Biochemist: The target is glycine cleavage system protein H from Victivallis vadensis, and the binder is a nanobody.

Target sequence: MKLYCKEHLWLERRGNDWLLGLTDYAIAMLGEIIWLEFSNSLDCEQGTAIVTLESSKIAWEIVSPVTAEVIEWNPRLQDDPGLLNRSPEQQGWFCRLRNVQPDPSVWMPCEAYLNYTEGL

Starting nanobody: QVQLQESGGGLVQAGGSLRLSCAASGTTLSKNITGWYRQAPGKEREFVATISSNDRTRYADSVKGRFTISRDNAKNTVYLQMNSLKPEDTAVYYCAVNLSSGDFGQYWGQGTQVTVSS

Here is the predicted structure of the unmutated complex.
Amino acid sequence: MKLYCKEHLWLERRGNDWLLGLTDYAIAMLGEIIWLEFSNSLDCEQGTAIVTLESSKIAWEIVSPVTAEVIEWNPRLQDDPGLLNRSPEQQGWFCRLRNVQPDPSVWMPCEAYLNYTEGL
Amino acid sequence: QVQLQESGGGLVQAGGSLRLSCAASGTTLSKNITGWYRQAPGKEREFVATISSNDRTRYADSVKGRFTISRDNAKNTVYLQMNSLKPEDTAVYYCAVNLSSGDFGQYWGQGTQVTVSS
Repeated sequence: MKLYCKEHLWLERRGNDWLLGLTDYAIAMLGEIIWLEFSNSLDCEQGTAIVTLESSKIAWEIVSPVTAEVIEWNPRLQDDPGLLNRSPEQQGWFCRLRNVQPDPSVWMPCEAYLNYTEGL
Repeated sequence: QVQLQESGGGLVQAGGSLRLSCAASGTTLSKNITGWYRQAPGKEREFVATISSNDRTRYADSVKGRFTISRDNAKNTVYLQMNSLKPEDTAVYYCAVNLSSGDFGQYWGQGTQVTVSS
């Protein structure tokens, strides 16, 4: 099950955990990612910064869309920021989360997200 | 409306110092990542320094150890302290803020000229 929010983040269920990352749409808007840094915290609180990204043009800060326990930060992405451009919705996940309860008023299925982005 | 105003540029001899300021209105700089970028004549704009909402700083290798970015939250202003200036630092310096809203708003100031003479 994969869910999307208006801030262009996705959640994908993996057993009892969820992967968190950026959508294809977000990466297209940001351009080539040349550097990133995780907070590397053991948890995240909604609205607090978890990833800092730098594209060739400007830096961007990603805030957590949820409050959750962080089980793992993606080591492949730490070593290769360009993975975000090549595979944002597959291999380019930021972190694996536990105790996520997606609010259905915020999180939408793929078709609803595609319709949302088409209206932008 | 987000507006950024740079100031503090000018002419300085090599080895000298300048402090740039970026005052913001229409957004709170402490809640967003803010950065300094520069563009020399005939070159593409390049990254200089950033300060995150968590006060983490990052610098281009060419300025590390010489430049310091900082923020005064009470004044909603970001600074760039530039020491040991070189002729290669000559450029228009821009500040930029990237809002965390879903529109990916990127806002730039008009720039301030820094000229370093030998």

Where do they meet?

Structural biologist: All the structures and binding effects we discuss are computed predictions, not measurements. Numbering runs sequentially along each chain. The site centers on the target's Ile58, Ala59, Trp60 and Glu61, met by the nanobody's three CDR loops and framework. CDR2 also reaches the target's acidic Glu37 and Glu54, while CDR3 covers a hydrophobic patch around its Met29 and Leu30.

Biochemist: What happens when the nanobody takes isoleucine 33 to leucine and serine 53 to glycine?

Structural biologist: That candidate scores below the starting design, which remains the current lead. Ile33 in CDR1 rests against the target's Ala59, Trp60 and Glu61, and Ser53 in CDR2 hydrogen-bonds to that glutamate. Losing the hydroxyl may matter, but the candidate cannot be placed reliably.

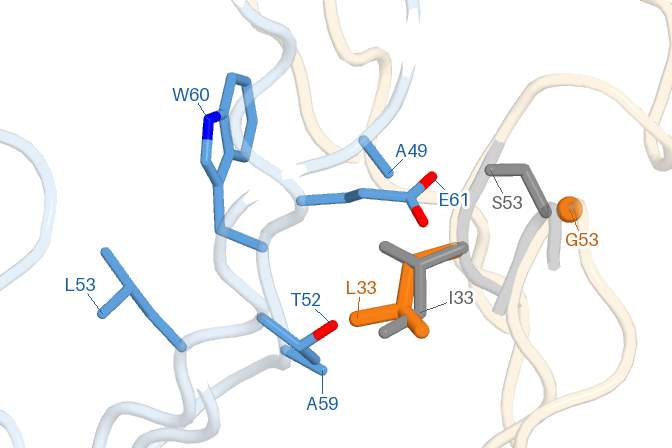
Isoleucine 33 to leucine and serine 53 to glycine are overlaid on the earlier pose near target Trp60 and Glu61, with old side chains gray, new ones orange and target residues blue. These views use one predicted model apiece and draw its polar contacts as dashes; only those that persist from model to model count as bonds in the text.

Biochemist: What about asparagine 32 to tyrosine?

Structural biologist: It is predicted to boost binding and becomes the current lead. Either CDR1 residue only grazes the target's Glu61, so the effect may be indirect. Elsewhere, binder Thr50 gains a hydrogen bond to target Glu54 and binder Phe104 reaches target Tyr25, while framework Tyr37 and Trp108 lose their packing against target Ile58.

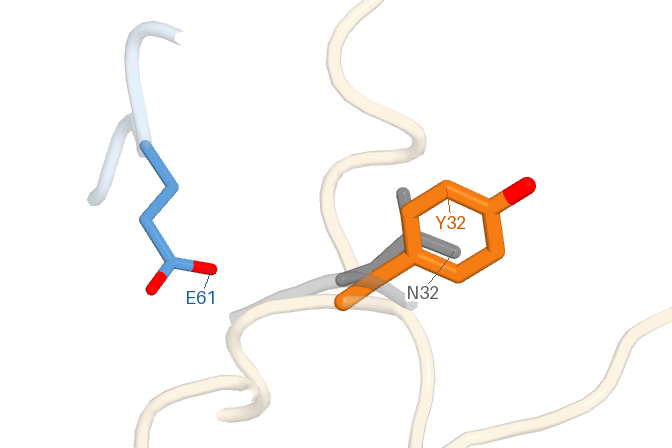
Asparagine 32 to tyrosine is shown beside target Glu61.

Biochemist: And arginine 56 to asparagine?

Structural biologist: It scores about level with the current lead and is not kept. This CDR2 arginine forms a salt bridge with target Glu37, which asparagine hardly reaches. That bridge appears dispensable.

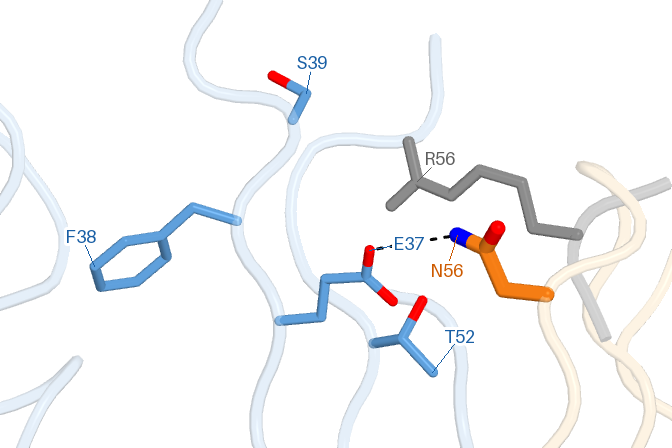
Arginine 56 to asparagine appears with target Glu37 and Phe38.

Biochemist: How does arginine 56 to aspartate fare with arginine 58 to leucine?

Structural biologist: The pair is computed to be strongly unfavorable, and its placement is uncertain. The CDR2 arginines form salt bridges with target Glu37 and Glu54, and Arg58 also lies against target Trp35. Removing both positive charges and adding a negative one probably suits this acidic surface poorly.

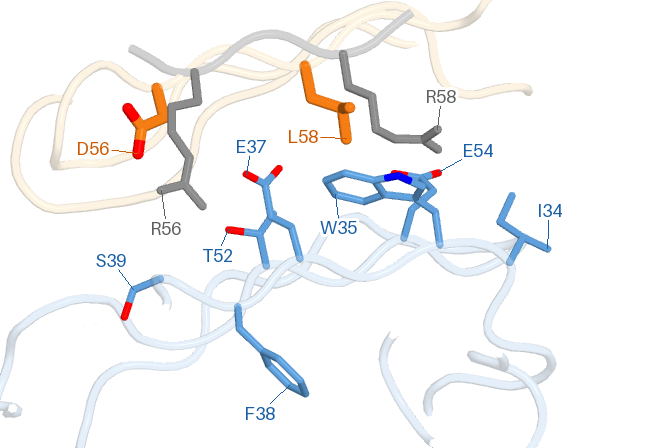
Arginine 56 to aspartate and arginine 58 to leucine are drawn near target Trp35, Glu37 and Glu54.

Biochemist: What of arginine 58 to glycine with asparagine 98 to tyrosine?

Structural biologist: This scores far below the current lead, without a dependable pose. Glycine cannot bridge to target Glu54, and tyrosine may crowd the spot where CDR3's Asn98 meets target Trp60. Either could be responsible.

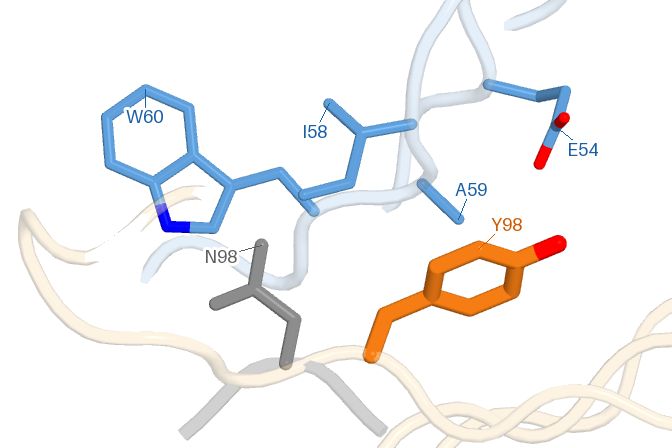
Asparagine 98 to tyrosine is shown with target Ile58, Ala59 and Trp60.

Biochemist: And serine 52 to threonine with asparagine 98 to serine?

Structural biologist: This scores far above the current lead and replaces it. Position 52 in CDR2 makes only glancing contact either way. Ser98 keeps the contact with target Trp60, adds Ile58 and hydrogen-bonds to the Ala59 backbone. The binder's Tyr37 and Trp108 regain target Ile58, though its Thr50 leaves target Glu54. A smaller polar residue may seat better against this strand, but neither mutation is tested alone.

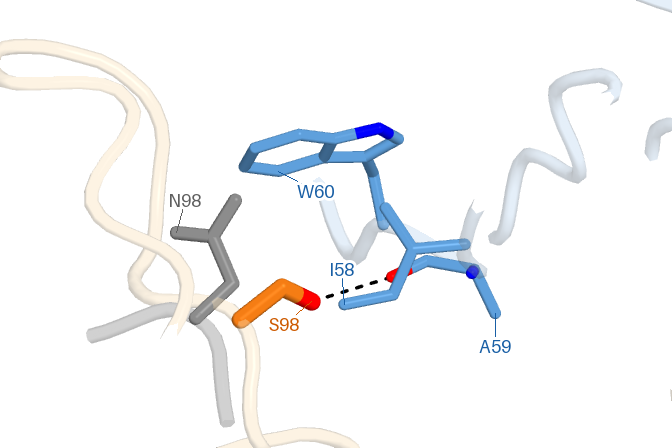
Asparagine 98 to serine is shown with target Ile58, Ala59 and Trp60.

Biochemist: What does isoleucine 33 to phenylalanine do?

Structural biologist: It is predicted to diminish binding sharply. Ile33 fits against the target's strand, its backbone hydrogen-bonding to Glu61 there. The ring may be too bulky, although no trustworthy pose is available to show it.

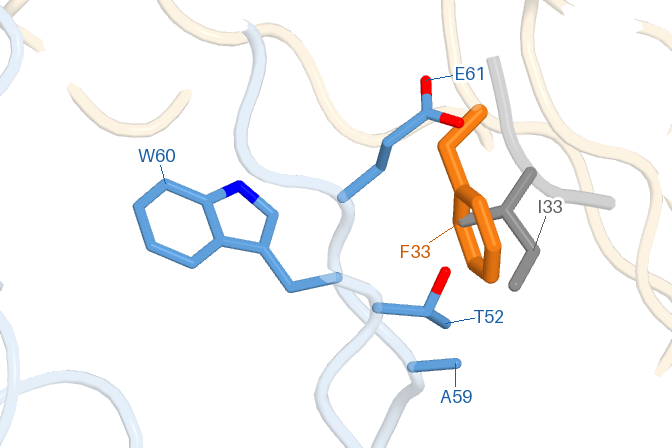
Isoleucine 33 to phenylalanine appears beside target Ala59, Trp60 and Glu61.

Biochemist: How about serine 53 to alanine with glycine 105 to tyrosine?

Structural biologist: Together they are computed to be highly unfavorable. Ser53 holds target Glu61 through backbone and side-chain hydrogen bonds, and alanine retains neither. Position 105 in CDR3 only brushes target Trp60 before and after. The lost bonds are a plausible cause, though replacing a flexible glycine could also hurt.

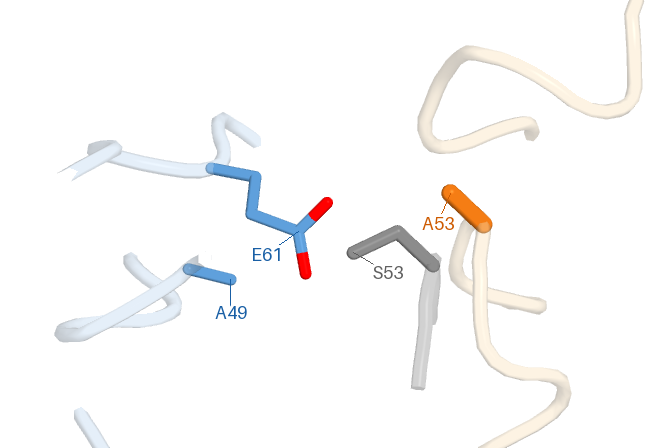
Serine 53 to alanine is drawn with target Ala49 and Glu61.

Biochemist: And arginine 58 to tryptophan with glutamine 106 to leucine?

Structural biologist: The candidate scores far below the current lead and has no convincing placement. Tryptophan lacks the charge that pairs with target Glu54, but I cannot separate that from changing Gln106, which sits in CDR3 against target Ile58.

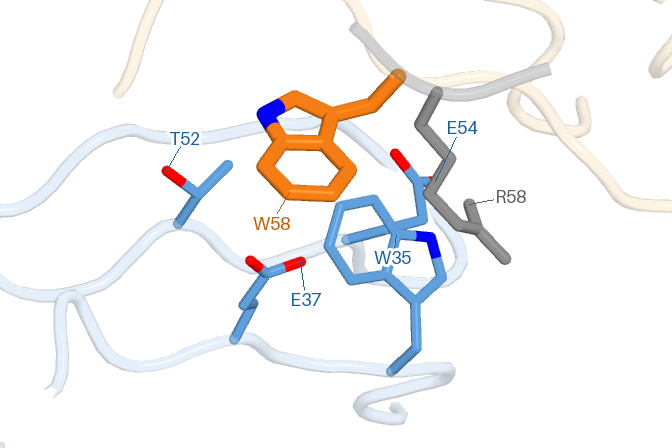
Arginine 58 to tryptophan appears near target Trp35, Glu37 and Glu54.

Biochemist: What about isoleucine 33 to leucine with asparagine 54 to serine?

Structural biologist: That is computed to be unfavorable. Leu33 still touches target Ala59 and Glu61, but loses Trp60 and the backbone hydrogen bond to Glu61. The binder's position 54, in CDR2, is peripheral either way. Leucine and isoleucine are the same size, so branching may matter here.

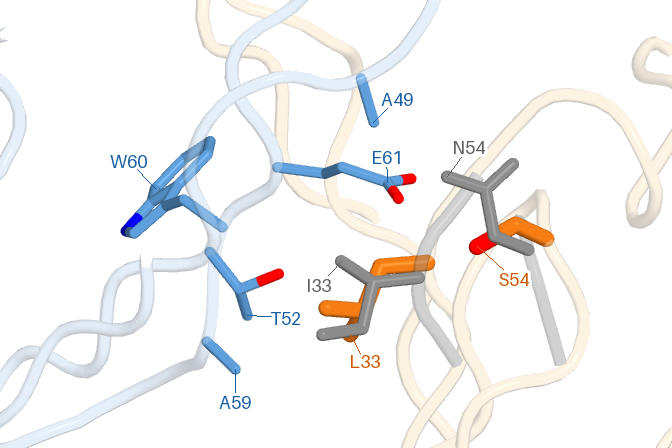
Isoleucine 33 to leucine and asparagine 54 to serine are shown near target Ala49, Trp60 and Glu61.

Biochemist: How does isoleucine 33 to histidine do alongside serine 98 to alanine?

Structural biologist: They are predicted to diminish binding greatly, and the pose is unresolved. Histidine puts a polar ring where isoleucine meets target Trp60, and alanine lacks the hydroxyl that bonds to target Ala59. Both could contribute.

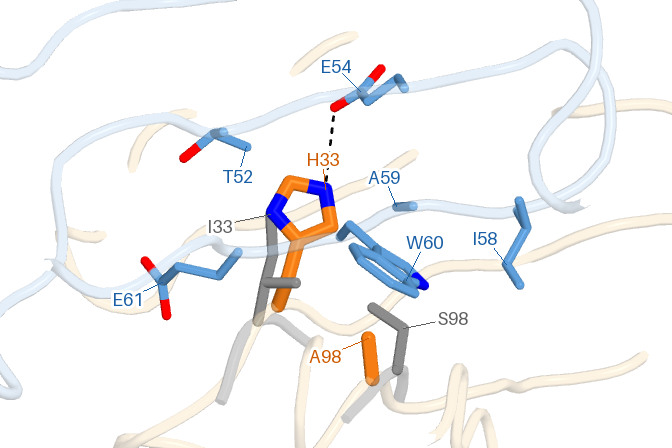
Isoleucine 33 to histidine and serine 98 to alanine appear with target Ile58 through Glu61.

Biochemist: And serine 53 to tyrosine?

Structural biologist: It scores far below the current lead. Tyrosine hydrogen-bonds to the target backbone at Gly47 and Ala49 and lies against Thr48, Ala49, Glu61 and Val63, but gives up serine's hydrogen bonds to Glu61. Broader contact apparently cannot replace bonds to that charged group.

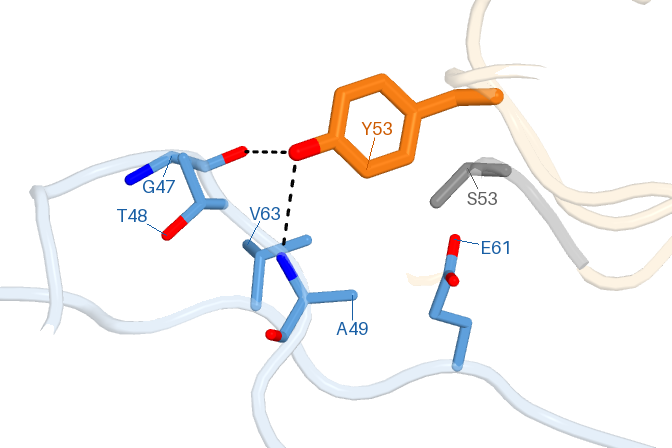
Serine 53 to tyrosine is drawn among target Gly47, Ala49, Glu61 and Val63.

Biochemist: What comes of isoleucine 33 to leucine with glutamine 106 to methionine?

Structural biologist: The combination is computed to be strongly unfavorable. Leu33 again loses target Trp60 and the hydrogen bond to Glu61. Met106 maintains contact with target Ile58, but the binder's Ser98 loses it. Leucine is a recurring suspect, though always accompanied by another mutation.

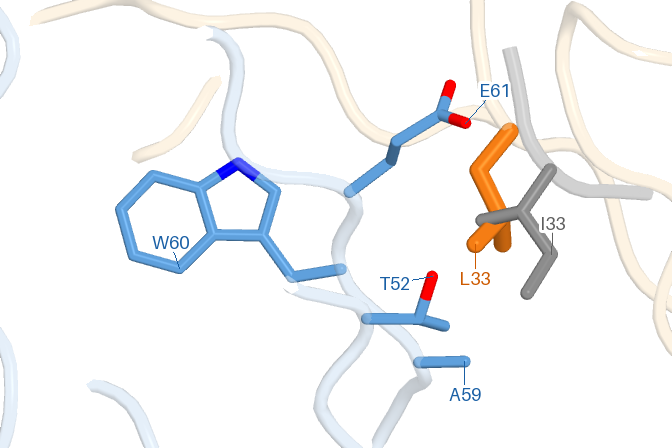
Isoleucine 33 to leucine appears beside target Ala59, Trp60 and Glu61.

Biochemist: And arginine 58 to lysine with serine 98 to valine?

Structural biologist: This candidate scores far below the current lead. Lysine stays against target Trp35 but moves its salt bridge from Glu54 to Glu37. Valine preserves packing with target Ile58 and Trp60 but loses the bond to Ala59. Binder Gly102 gains a backbone hydrogen bond to target Tyr116, which apparently does not compensate.

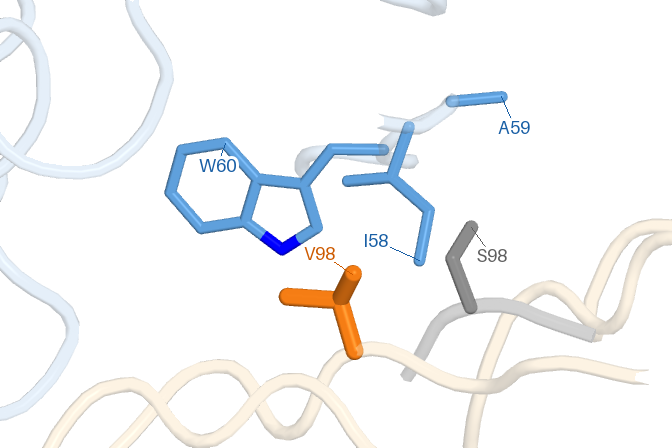
Serine 98 to valine is shown with target Ile58, Ala59 and Trp60.

Biochemist: What about serine 100 to histidine with glycine 105 to arginine?

Structural biologist: These CDR3 mutations are predicted to boost binding, and both join the current lead. Ser100 only skims the target, whereas histidine hydrogen-bonds to the backbones of target Glu7 and Val63 and nestles against them, Leu9 and Ile62. Arg105, like glycine, scarcely meets target Trp60. The contacts suggest histidine's reach and polar ring help, but its effect is not isolated.

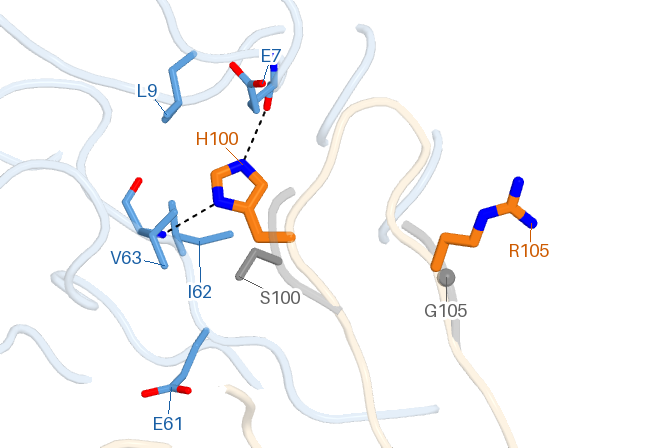
Serine 100 to histidine and glycine 105 to arginine appear with target Glu7, Leu9, Ile62 and Val63.

Biochemist: How does tyrosine 32 to arginine compare?

Structural biologist: It is computed to be roughly neutral, so tyrosine stays. Both make only marginal contact with target Glu61, and the added charge forms no salt bridge.

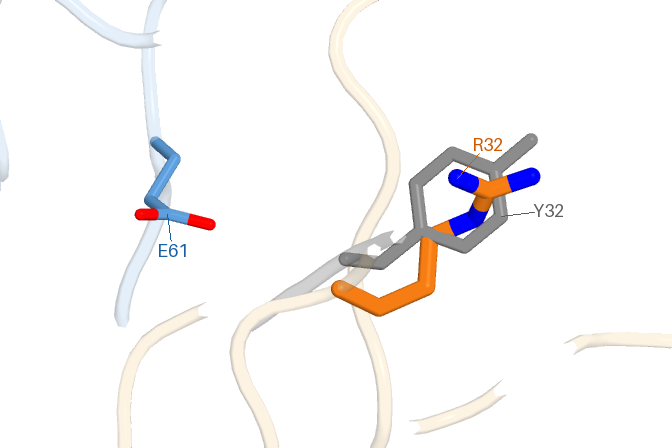
Tyrosine 32 to arginine is drawn beside target Glu61.

Biochemist: And threonine 52 to isoleucine?

Structural biologist: That scores below the current lead, where the binder's Thr52 now rests against target Glu61. Isoleucine only grazes that glutamate, and binder Ile33 loses its backbone hydrogen bond to it. A larger, nonpolar side chain may disturb this polar cluster.

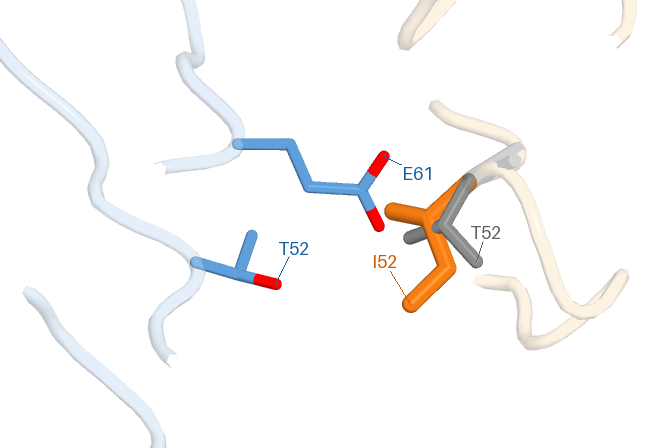
The binder's threonine 52 to isoleucine mutation appears with the target's Thr52 and Glu61.

Biochemist: What does serine 98 to methionine do?

Structural biologist: It is predicted to diminish binding severely. Methionine keeps target Ile58 and Trp60 and reaches Leu30, but forfeits the Ala59 hydrogen bond. Binder His100 also loses target Glu7 and Leu9, suggesting that the extra bulk shifts CDR3.

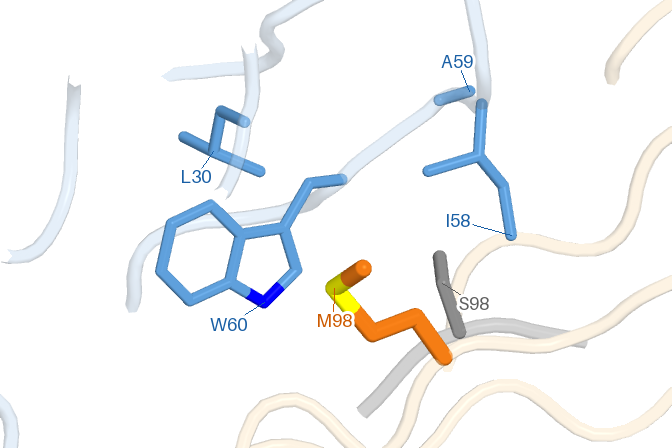
Serine 98 to methionine is shown among target Leu30, Ile58, Ala59 and Trp60.

Biochemist: Which design is best overall?

Structural biologist: The one combining asparagine 32 to tyrosine, serine 52 to threonine, asparagine 98 to serine, serine 100 to histidine and glycine 105 to arginine. It scores far above the start, and its interface is confidently predicted.

Final nanobody: QVQLQESGGGLVQAGGSLRLSCAASGTTLSKYITGWYRQAPGKEREFVATITSNDRTRYADSVKGRFTISRDNAKNTVYLQMNSLKPEDTAVYYCAVSLHSGDFRQYWGQGTQVTVSS

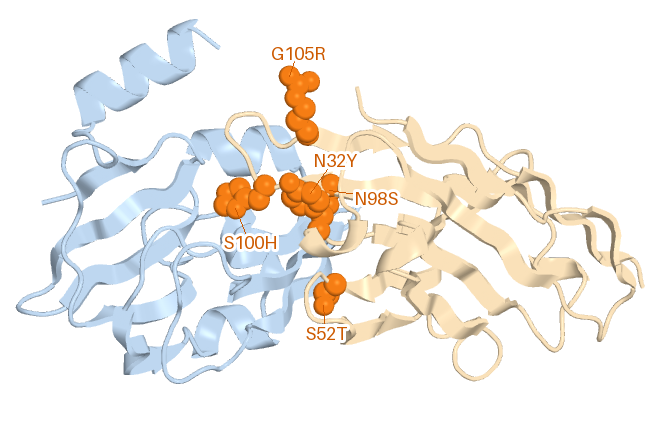
The final complex shows the target in pale blue and the binder in pale orange, with side chains that differ from the start as orange spheres.

Biochemist: So what does this target want from a binder?

Structural biologist: The predictions favor a close fit along the target's Ile58 to Glu61, secured by hydrogen bonds. On the binder, that means isoleucine at 33 and small hydroxyl-bearing residues: Ser53 bonding to target Glu61, Thr52 beside it, and Ser98 bonding to the target's Ala59 backbone. They also favor Arg58 paired with target Glu54, and His100 reaching the target backbone, although evidence for both comes from paired mutations.

The binder's Phe104 covers the hydrophobic patch, and its Tyr37 and Trp108 meet target Ile58, but no candidate changes them. Position 32 accepts tyrosine or arginine, and 56 tolerates asparagine. The predictions argue against rings at 33, bulk or loss of the hydroxyl at 52, 53 and 98, and stripping the positive charge that faces the acidic patch. Above all, they discourage trading the hydrogen bonds to target Ala59 and Glu61 for extra contact elsewhere.